A nanobody against a chromosome partitioning protein

The target is a chromosome partitioning protein from Pseudomonadota.

Target sequence: MPVISLVSPKGGAGKTTASVVLAGEFAQTGEEVTIIDADPNTPVVTWAARPNKPNNIKVITDKSEETILDNIKEASKTSKLVIVDLEGTANMRVTYAISQSDLVLIPVKPSMLDAKEAAKAISLVRRTEDMSSRKIPYAVIFSQMPAALVTKNFKDIAIQFQRLDVPVLDVQMIDREAYRTIFSIGGTIHTLTDKQVGGLEAARANALSFAQAVIGRLKSKQIAAA

Starting nanobody, numbered sequentially along the chain: EVQLVESGGGLVQPGGSLRLSCAASDYTFSSLSLGWYRQAPGKGREFVAAISTSGSTRYADSVKGRFTISRDNSKNTVYLQMNSLRAEDTAVYYCAAWDLSPGMRAYWGQGTQVTVSS

Predicted complex (target, then binder):
């Protein structure tokens, strides 16, 4: 079953938001998804303790490099998708989770400072590729994007990633109040109502596009080129 | 590659019924999670209903109790029975399929128009 790891180069880059939003989109299919909360601050566990979590989103915690591989393996037996919410620190637990991933997503805010911090997460993926002797697909996802027009600064960042052959997801996560609201009152953007937050239609469209783009990256099977 | 073709849309009066069908071309249909989405003019695409590979169903709150999703794996077809139709159900309805095996893929049909009007 697909294993997707989310690795944040720095706190606040939208890692846990992306984990829960992706799980929420997938849960709409009725299939089981497991989120492994492997962040020392347990932000997914905190979210799951609130009301209205879909029954087909399972949340487990992982606190050790000694258990992360077994937890991924066990979750993969029962879930159609496993999401691992990782810290961005280079350590054995993070390396092991990346080594088991079919895709690594790296959320990055649209600023040059945050783009430079993403290099740490990319380097960790590349080192993990070297240690495991396999290719590990990854992509940067720009998060907390303003709904307004794309700035020249953002275009420059995107060009730099393209020049360095850094894969970037075709869809950005737009800064939406609904994505914050699920962490205050619980549930997913599909359990919220218009009375609880504005802009739900736009948030749901963005979340659907995000999930589709993630699935598109999973279809990037290594084709033996002659 | 899965191709999805919707049918059964049309014009119907409020309180009426329609049955949408979506035929899939892929012989691995039983491994797909299937759903229906809709898009009204000037609005984003919204979730309507889904049916998992095990037959578990989900519905948007706005359609729960009025719409029923079902699948027939022998015919490679997913259905949406729509009862007690309202003007706010007017939209283009899209069939969606999610292949959740390794090499995951999402597929969309071209849509079928449903219009609920006097």
């Amino acid at each position: 079953m697909p294993v997707i790891s989310l690795v944040s180069p720095k706190g606040g880059a939208g890692k846990t938001t992306a984990s829960v939003v992706l799980a929420g989109e997938f849960a709409q299919t009725g299939e089981e998804v497991t989120i492994i909360d492997a962040d020392p601050n347990t932000p997914v566990v905190t979210w799951a303790a609130r009301p209205n979590k879909p029954n087909n989103i399972k949340v487990i915690t992982d606190k050790s490099e000694e258990t992360i591989l077994d937890n991924i393996k066990e979750a993969s037996k029962t879930s159609k998708l496993v999401i691992v919410d990782l810290e961005g620190t280079a350590n054995m637990r993070v390396t092991y989770a990346i080594s088991q991933s079919d895709l690594v997503l790296i959320p990055v805010k649209p600023s040059m400072l945050d783009a430079k911090e993403a290099a740490k997460a990319i380097s960790l993926v590349r080192r993990t590729e070297d240690m495991s002797s396999r290719k590990i697909p990854y992509a940067v996802i720009f998060s907390q994007m303003p709904a307004a027009l794309v700035t020249k600064n953002f275009k420059d960042i995107a060009i730099q990633f393209q020049r360095l052959d850094v894969p970037v997801l075709d869809v950005q996560m737009i800064d939406r109040e609904a994505y914050r609201t699920i962490f205050s009152i619980g549930g997913t953007i599909h359990t919220l109502t218009d009375k609880q937050v504005g802009g739900l239609e736009a948030a749901r469209a963005n979340a659907l596009s995000f999930a589709q783009a993630v699935i598109g990256r999973l279809k990037s099977k290594q084709i033996a080129a002659a | 590659e899965v191709q999805l073709v919707e049918s059964g849309g049309g014009l119907v009066q409020p309180g009426g019924s329609l049955r949408l069908s979506c035929a899939a071309s892929d012989y691995t249909f039983s491994s797909l999670s299937l759903g229906w989405y809709r898009q009204a003019p000037g609005k984003g695409r919204e979730f309507v209903a889904a049916i998992s590979t095990s037959g578990s169903t989900r519905y948007a709150d706005s359609v729960k109790g009025r719409f029923t999703i079902s699948r027939d794996n022998s015919k490679n077809t997913v259905y949406l029975q729509m009862n007690s139709l309202r003007a706010e159900d007017t939209a283009v309805y899209y069939c969606a399929a999610w292949d959740l095996s390794p090499g995951m893929r999402a597929y969309w049909g071209q849509g079928t128009q449903v219009t609920v009007s006097s």

Every structure and effect described here is a computed prediction rather than a measurement.

We begin with Thr53Ala+Pro102Trp+Gly103Phe, and the predicted effect is strongly negative. In the starting design, Thr53 in CDR2 lies against the target's Glu31 and hydrogen-bonds to it through both side chain and backbone. Alanine gives up the hydroxyl, while two aromatic rings arrive at CDR3 positions that only grazed the target's tail. The model cannot place this variant reliably, and we cannot tell which swap is responsible.

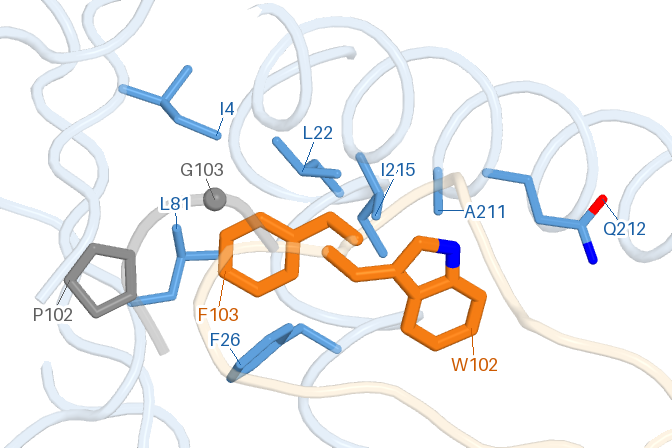
Gly103Phe and Pro102Trp are laid onto the earlier pose with the target's Phe26, Gln212 and Ile215, showing old side chains in gray, new ones in orange and target residues in blue. Dashes in these pictures mark polar contacts in a single prediction; the discussion ignores those that don't recur across predictions.

The next step, Ser52Gly, gives a much poorer predicted binder. Ser52 in CDR2 rests against the target's loop at Gly30 and Glu31, and with glycine there is no dependable pose. Removing the side chain may both lose that fit and loosen CDR2.

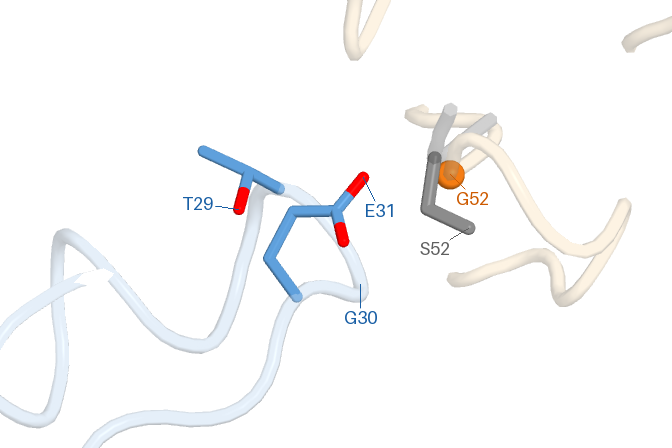
Ser52Gly is shown with the target's Thr29, Gly30 and Glu31.

With Ser33Gln+Ser52Pro+Arg105Lys, the predicted effect is sharply negative. Ser33 in CDR1 hydrogen-bonds to the target's Glu31, so this step alters two serines facing the same residue, lengthening one and constraining the backbone of the other. Arg105 in CDR3 makes only glancing contact. I suspect the serine swaps, but the uncertain pose leaves that open.

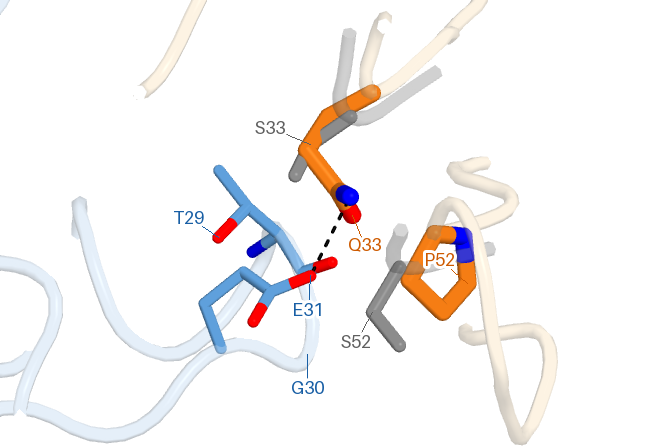
Ser33Gln and Ser52Pro are shown with the target's Thr29, Gly30 and Glu31.

Now take Thr53Arg, which makes a far poorer predicted binder. Arginine beside the target's Glu31 might suggest a salt bridge, yet no convincing complex emerges. Threonine already bonds to that glutamate at short range, and a long, flexible side chain probably cannot reproduce the geometry.

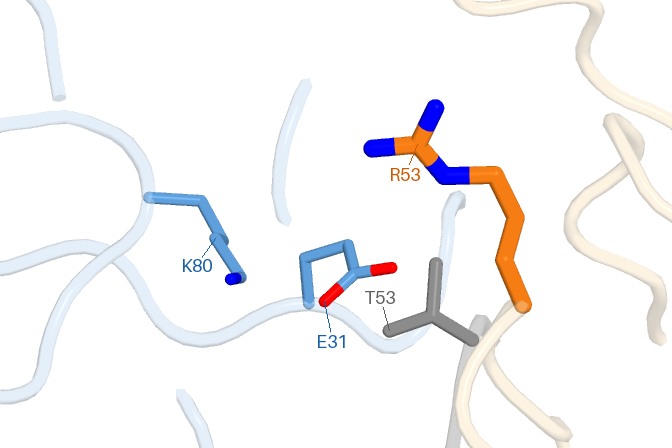
Thr53Arg is shown with the target's Glu31 and Lys80.

For Ser33Lys+Ser101Arg+Arg105Val, the predicted effect is heavily negative. Lysine replaces the small serine bonded to the target's Glu31, while the two CDR3 swaps alter residues that only brush the target, at Pro2 and at Ile215 and Lys219 respectively. Crowding at position 33 is plausible, though without a trustworthy pose it remains a guess.

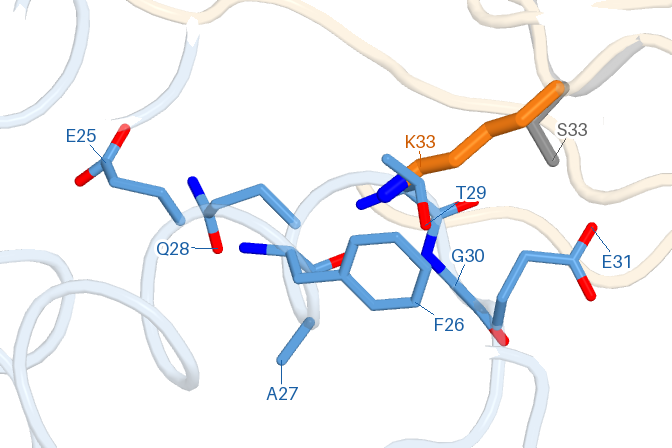
Ser33Lys is laid onto the earlier pose with target residues Glu25 through Glu31.

Then comes Ala50Val, a much poorer predicted binder. Ala50 in CDR2 sits against the target's Thr29 at the end of a helix. Valine adds just two methyl groups, yet the binder no longer finds a clear position, suggesting there is little spare room here.

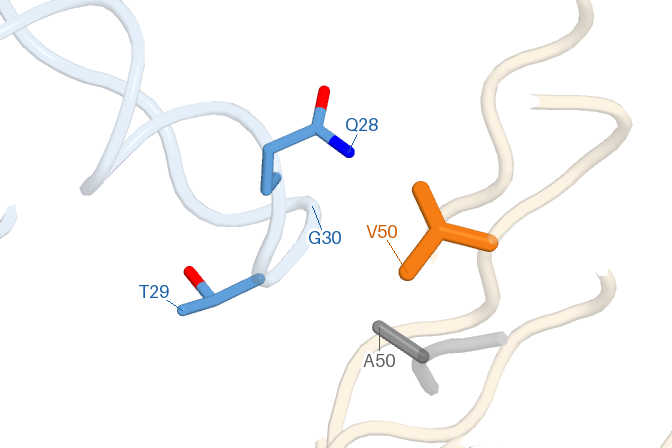
Ala50Val is shown with the target's Gln28, Thr29 and Gly30.

The predicted effect of Ser33Ala+Ile51Arg+Leu100Thr is negative. Ala33 loses the hydrogen bond to the target's Glu31 but still touches it, and position 51 in CDR2 skims Thr29 as before. In CDR3, Leu100 reached the target's Phe26, Glu31 and Lys80, whereas threonine keeps only Lys80. Losing hydrophobic contact with the phenylalanine could be costly, although this step cannot separate the swaps.

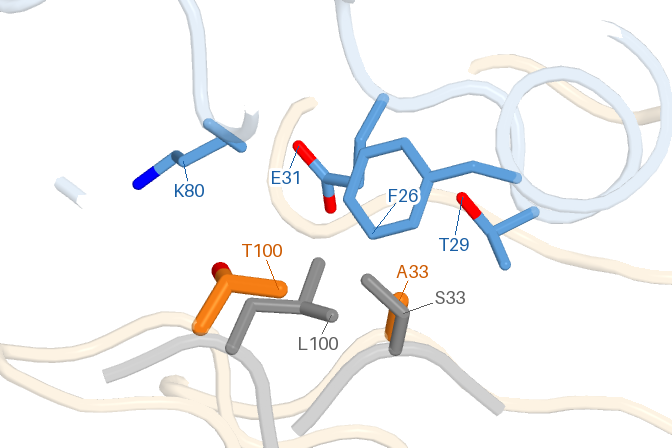
Leu100Thr and Ser33Ala are shown with the target's Phe26, Thr29, Glu31 and Lys80.

Combining Ser33Phe+Ser52Ala+Thr53Leu yields a far poorer predicted binder. All three original residues contact the target's Glu31, and all three lose their hydroxyls, two of them to bulky hydrocarbon side chains. That seems an unsuitable environment for a carboxylate, but the pose is too uncertain to show what happens.

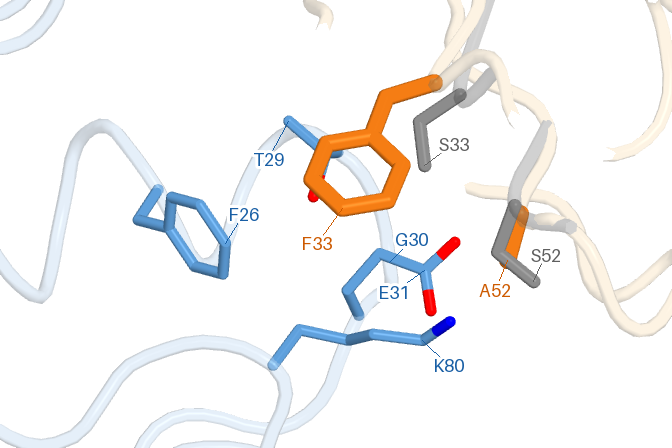
Ser33Phe and Ser52Ala are laid onto the earlier pose with the target's Phe26, Thr29, Gly30, Glu31 and Lys80.

Next is Ser52Phe+Gly103Tyr+Met104Trp, and the predicted effect is severely negative. Met104 in CDR3 nestles among the target's Pro2, Phe26, Ile215 and Leu218, a hydrophobic patch that a flexible methionine can mould itself to. Rigid tryptophan may fit less well, but rings also appear at position 103 and at the close-fitting position 52. No reliable pose remains, and the starting design is still the running best.

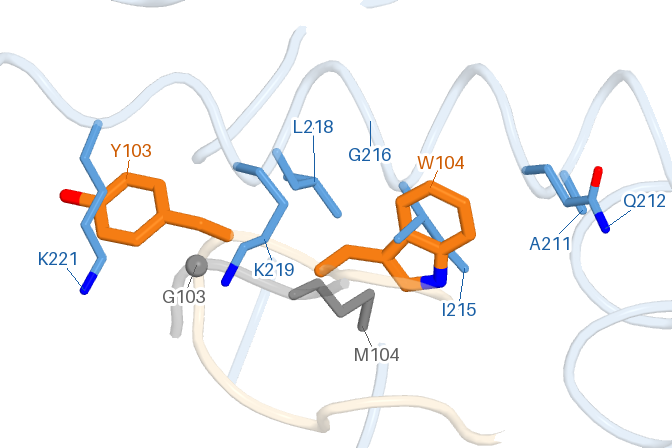
Met104Trp and Gly103Tyr are laid onto the earlier pose with target residues including Ile215, Leu218 and Lys219.

On its own, Ser33Ala gives a better predicted binder and becomes the running best. The hydrogen bond to the target's Glu31 disappears while the close contact stays. Perhaps that bond did not repay the cost of stripping water from the hydroxyl. This also suggests that the setback with Ser33Ala+Ile51Arg+Leu100Thr came from one or both of the other swaps.

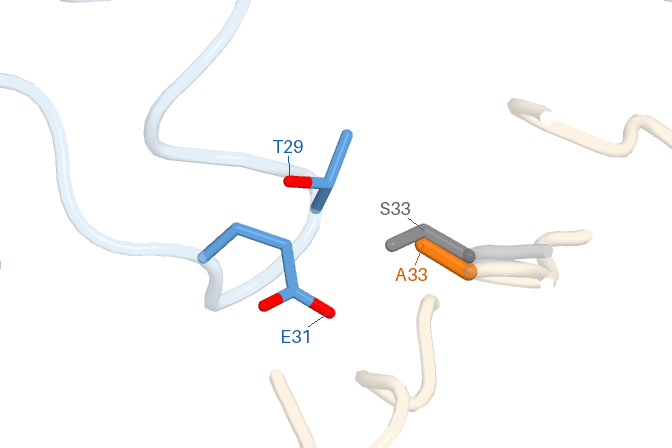
Ser33Ala is shown with the target's Thr29 and Glu31.

On that background we try Leu100Asn, and the predicted effect is strongly negative. Asparagine is close to leucine in size but polar, and the model loses any firm placement of the binder. Together with the threonine variant, this suggests that position 100 needs a hydrophobic side chain against the target's Phe26.

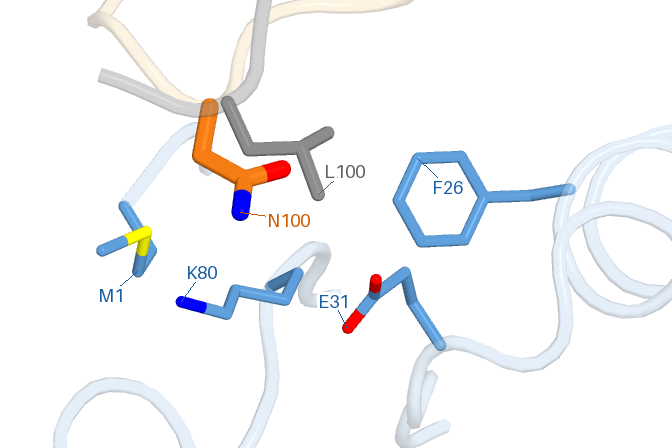
Leu100Asn is laid onto the earlier pose with the target's Met1, Phe26, Glu31 and Lys80.

With Ala106Leu we get a far better predicted binder, and the swap joins Ser33Ala in the running best. Alanine at this CDR3 position touched the target's Ile215, whereas leucine lies against Gln212, one turn earlier on the same helix. The larger side chain probably covers more of the helix surface, since even glutamine offers a hydrocarbon stem to lean on. The change of partner alone does not explain so large a gain.

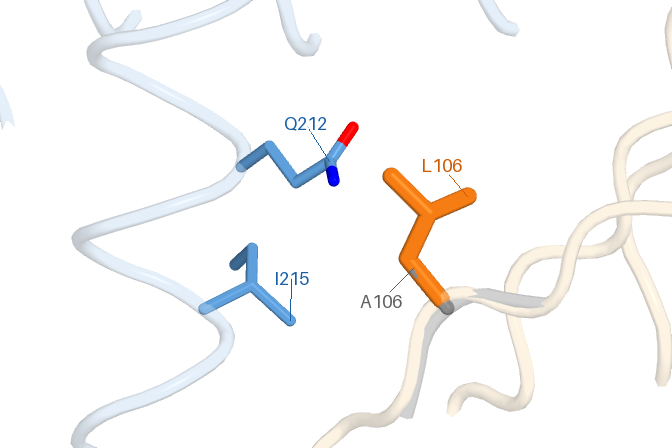
Ala106Leu is shown with the target's Gln212 and Ile215.

Turning to Ser52Arg, we find a strongly negative predicted effect. The serine's fit against the target's Gly30 and Glu31 gives way to an unresolved pose. Every replacement here, smaller or larger, has come in a much poorer design, so the site seems to depend on serine's particular size and polarity.

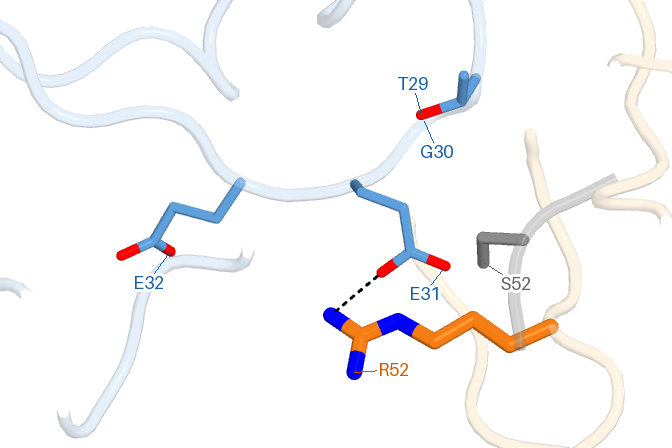
Ser52Arg is shown with the target's Thr29, Gly30, Glu31 and Glu32.

Arg105Lys alone has an essentially neutral predicted effect, so the running best keeps arginine. In that design Arg105 leans on the target's Lys219, while lysine only grazes Ile215. The contact appears dispensable, at least when the positive charge is kept.

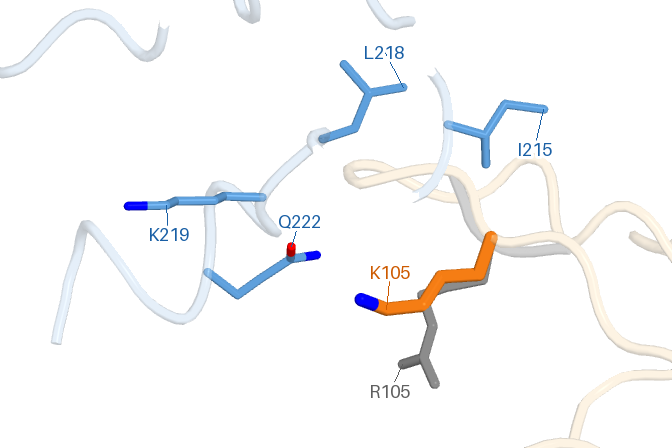
Arg105Lys is shown with the target's Ile215, Leu218, Lys219 and Gln222.

The step Ile51Ala+Pro102Ser+Gly103Arg has a positive predicted effect, and all three swaps enter the running best. Position 51 still only skims the target's Thr29, but positions 102 and 103, previously at the fringe, now engage the tail. Ser102 makes a backbone-to-backbone hydrogen bond with the target's Lys221, and Arg103 bonds through its backbone to Ser220 while lying against Ile223. Removing proline frees a backbone amide and relaxes the loop's geometry, which may allow this pairing.

The interface shifts elsewhere too. The binder's Ala33 gains contact with Thr29, its Trp98 reaches Leu208, and its Ser56 bonds to the backbone of Gly30. Meanwhile its Leu100 leaves Glu31, and its Met104 leaves Phe26 and Ile215. The credit belongs to the combination, since none of these swaps is tested alone.

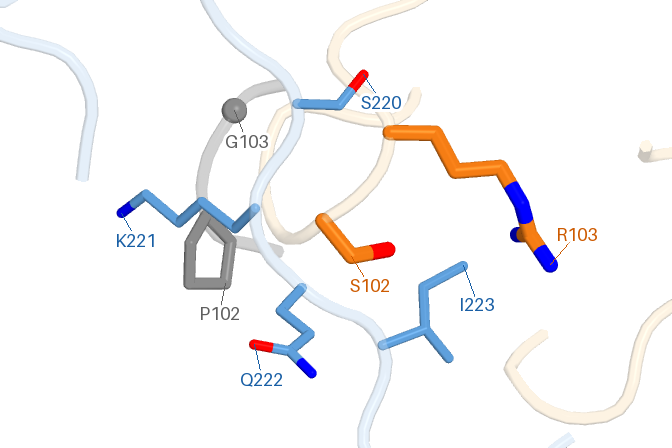
Pro102Ser and Gly103Arg are shown with the target's Ser220, Lys221, Gln222 and Ile223.

The overall best therefore carries Ser33Ala+Ile51Ala+Pro102Ser+Gly103Arg+Ala106Leu. It is a far better predicted binder than the start, and its interface is modelled with confidence.

Final sequence: EVQLVESGGGLVQPGGSLRLSCAASDYTFSSLALGWYRQAPGKGREFVAAASTSGSTRYADSVKGRFTISRDNSKNTVYLQMNSLRAEDTAVYYCAAWDLSSRMRLYWGQGTQVTVSS

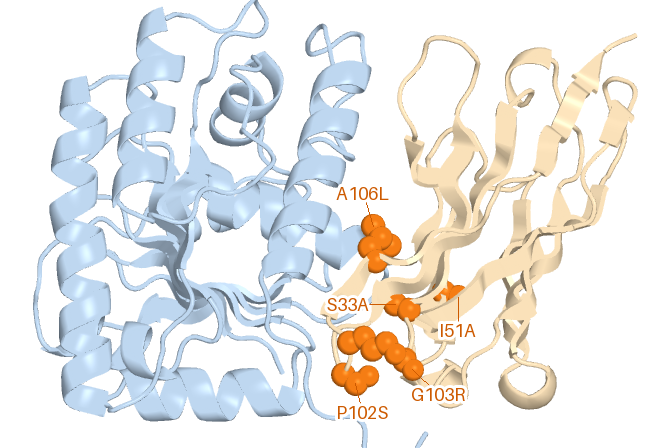
The whole final complex is shown with the target in pale blue, the binder in pale orange and side chains that differ from the start as orange spheres.

So what does this target want from a binder? Around its Thr29, Gly30 and Glu31, the predictions favor small side chains: alanine at binder positions 33 and 50, serine at 52, and threonine at 53 to hydrogen-bond with the glutamate. The binder's Arg58, never varied, adds bonds to the target's Asn55 and Asn56.

Across the target's Pro2, Phe26, Leu208, Gln212, Ile215 and Leu218, the predictions favor hydrophobic cover. The binder supplies it through Trp98, Leu100, Met104 and Leu106, with framework Tyr37 and Trp108 alongside, although only positions 100 and 106 are tested singly. At the target's tail, they favor a CDR3 able to form backbone hydrogen bonds, as it does with Ser102 and Arg103, while position 105 accepts arginine or lysine.

The predictions argue against extra bulk at positions 50, 52 and 53, glycine at 52 and a polar side chain at 100. Large residues at 33 and aromatic rings at 102 to 104 are also suspect, though they appear only in combinations. Above all, avoid reaching for the target's Glu31 with a long, positively charged side chain, because the modelled interface favors a close fit there.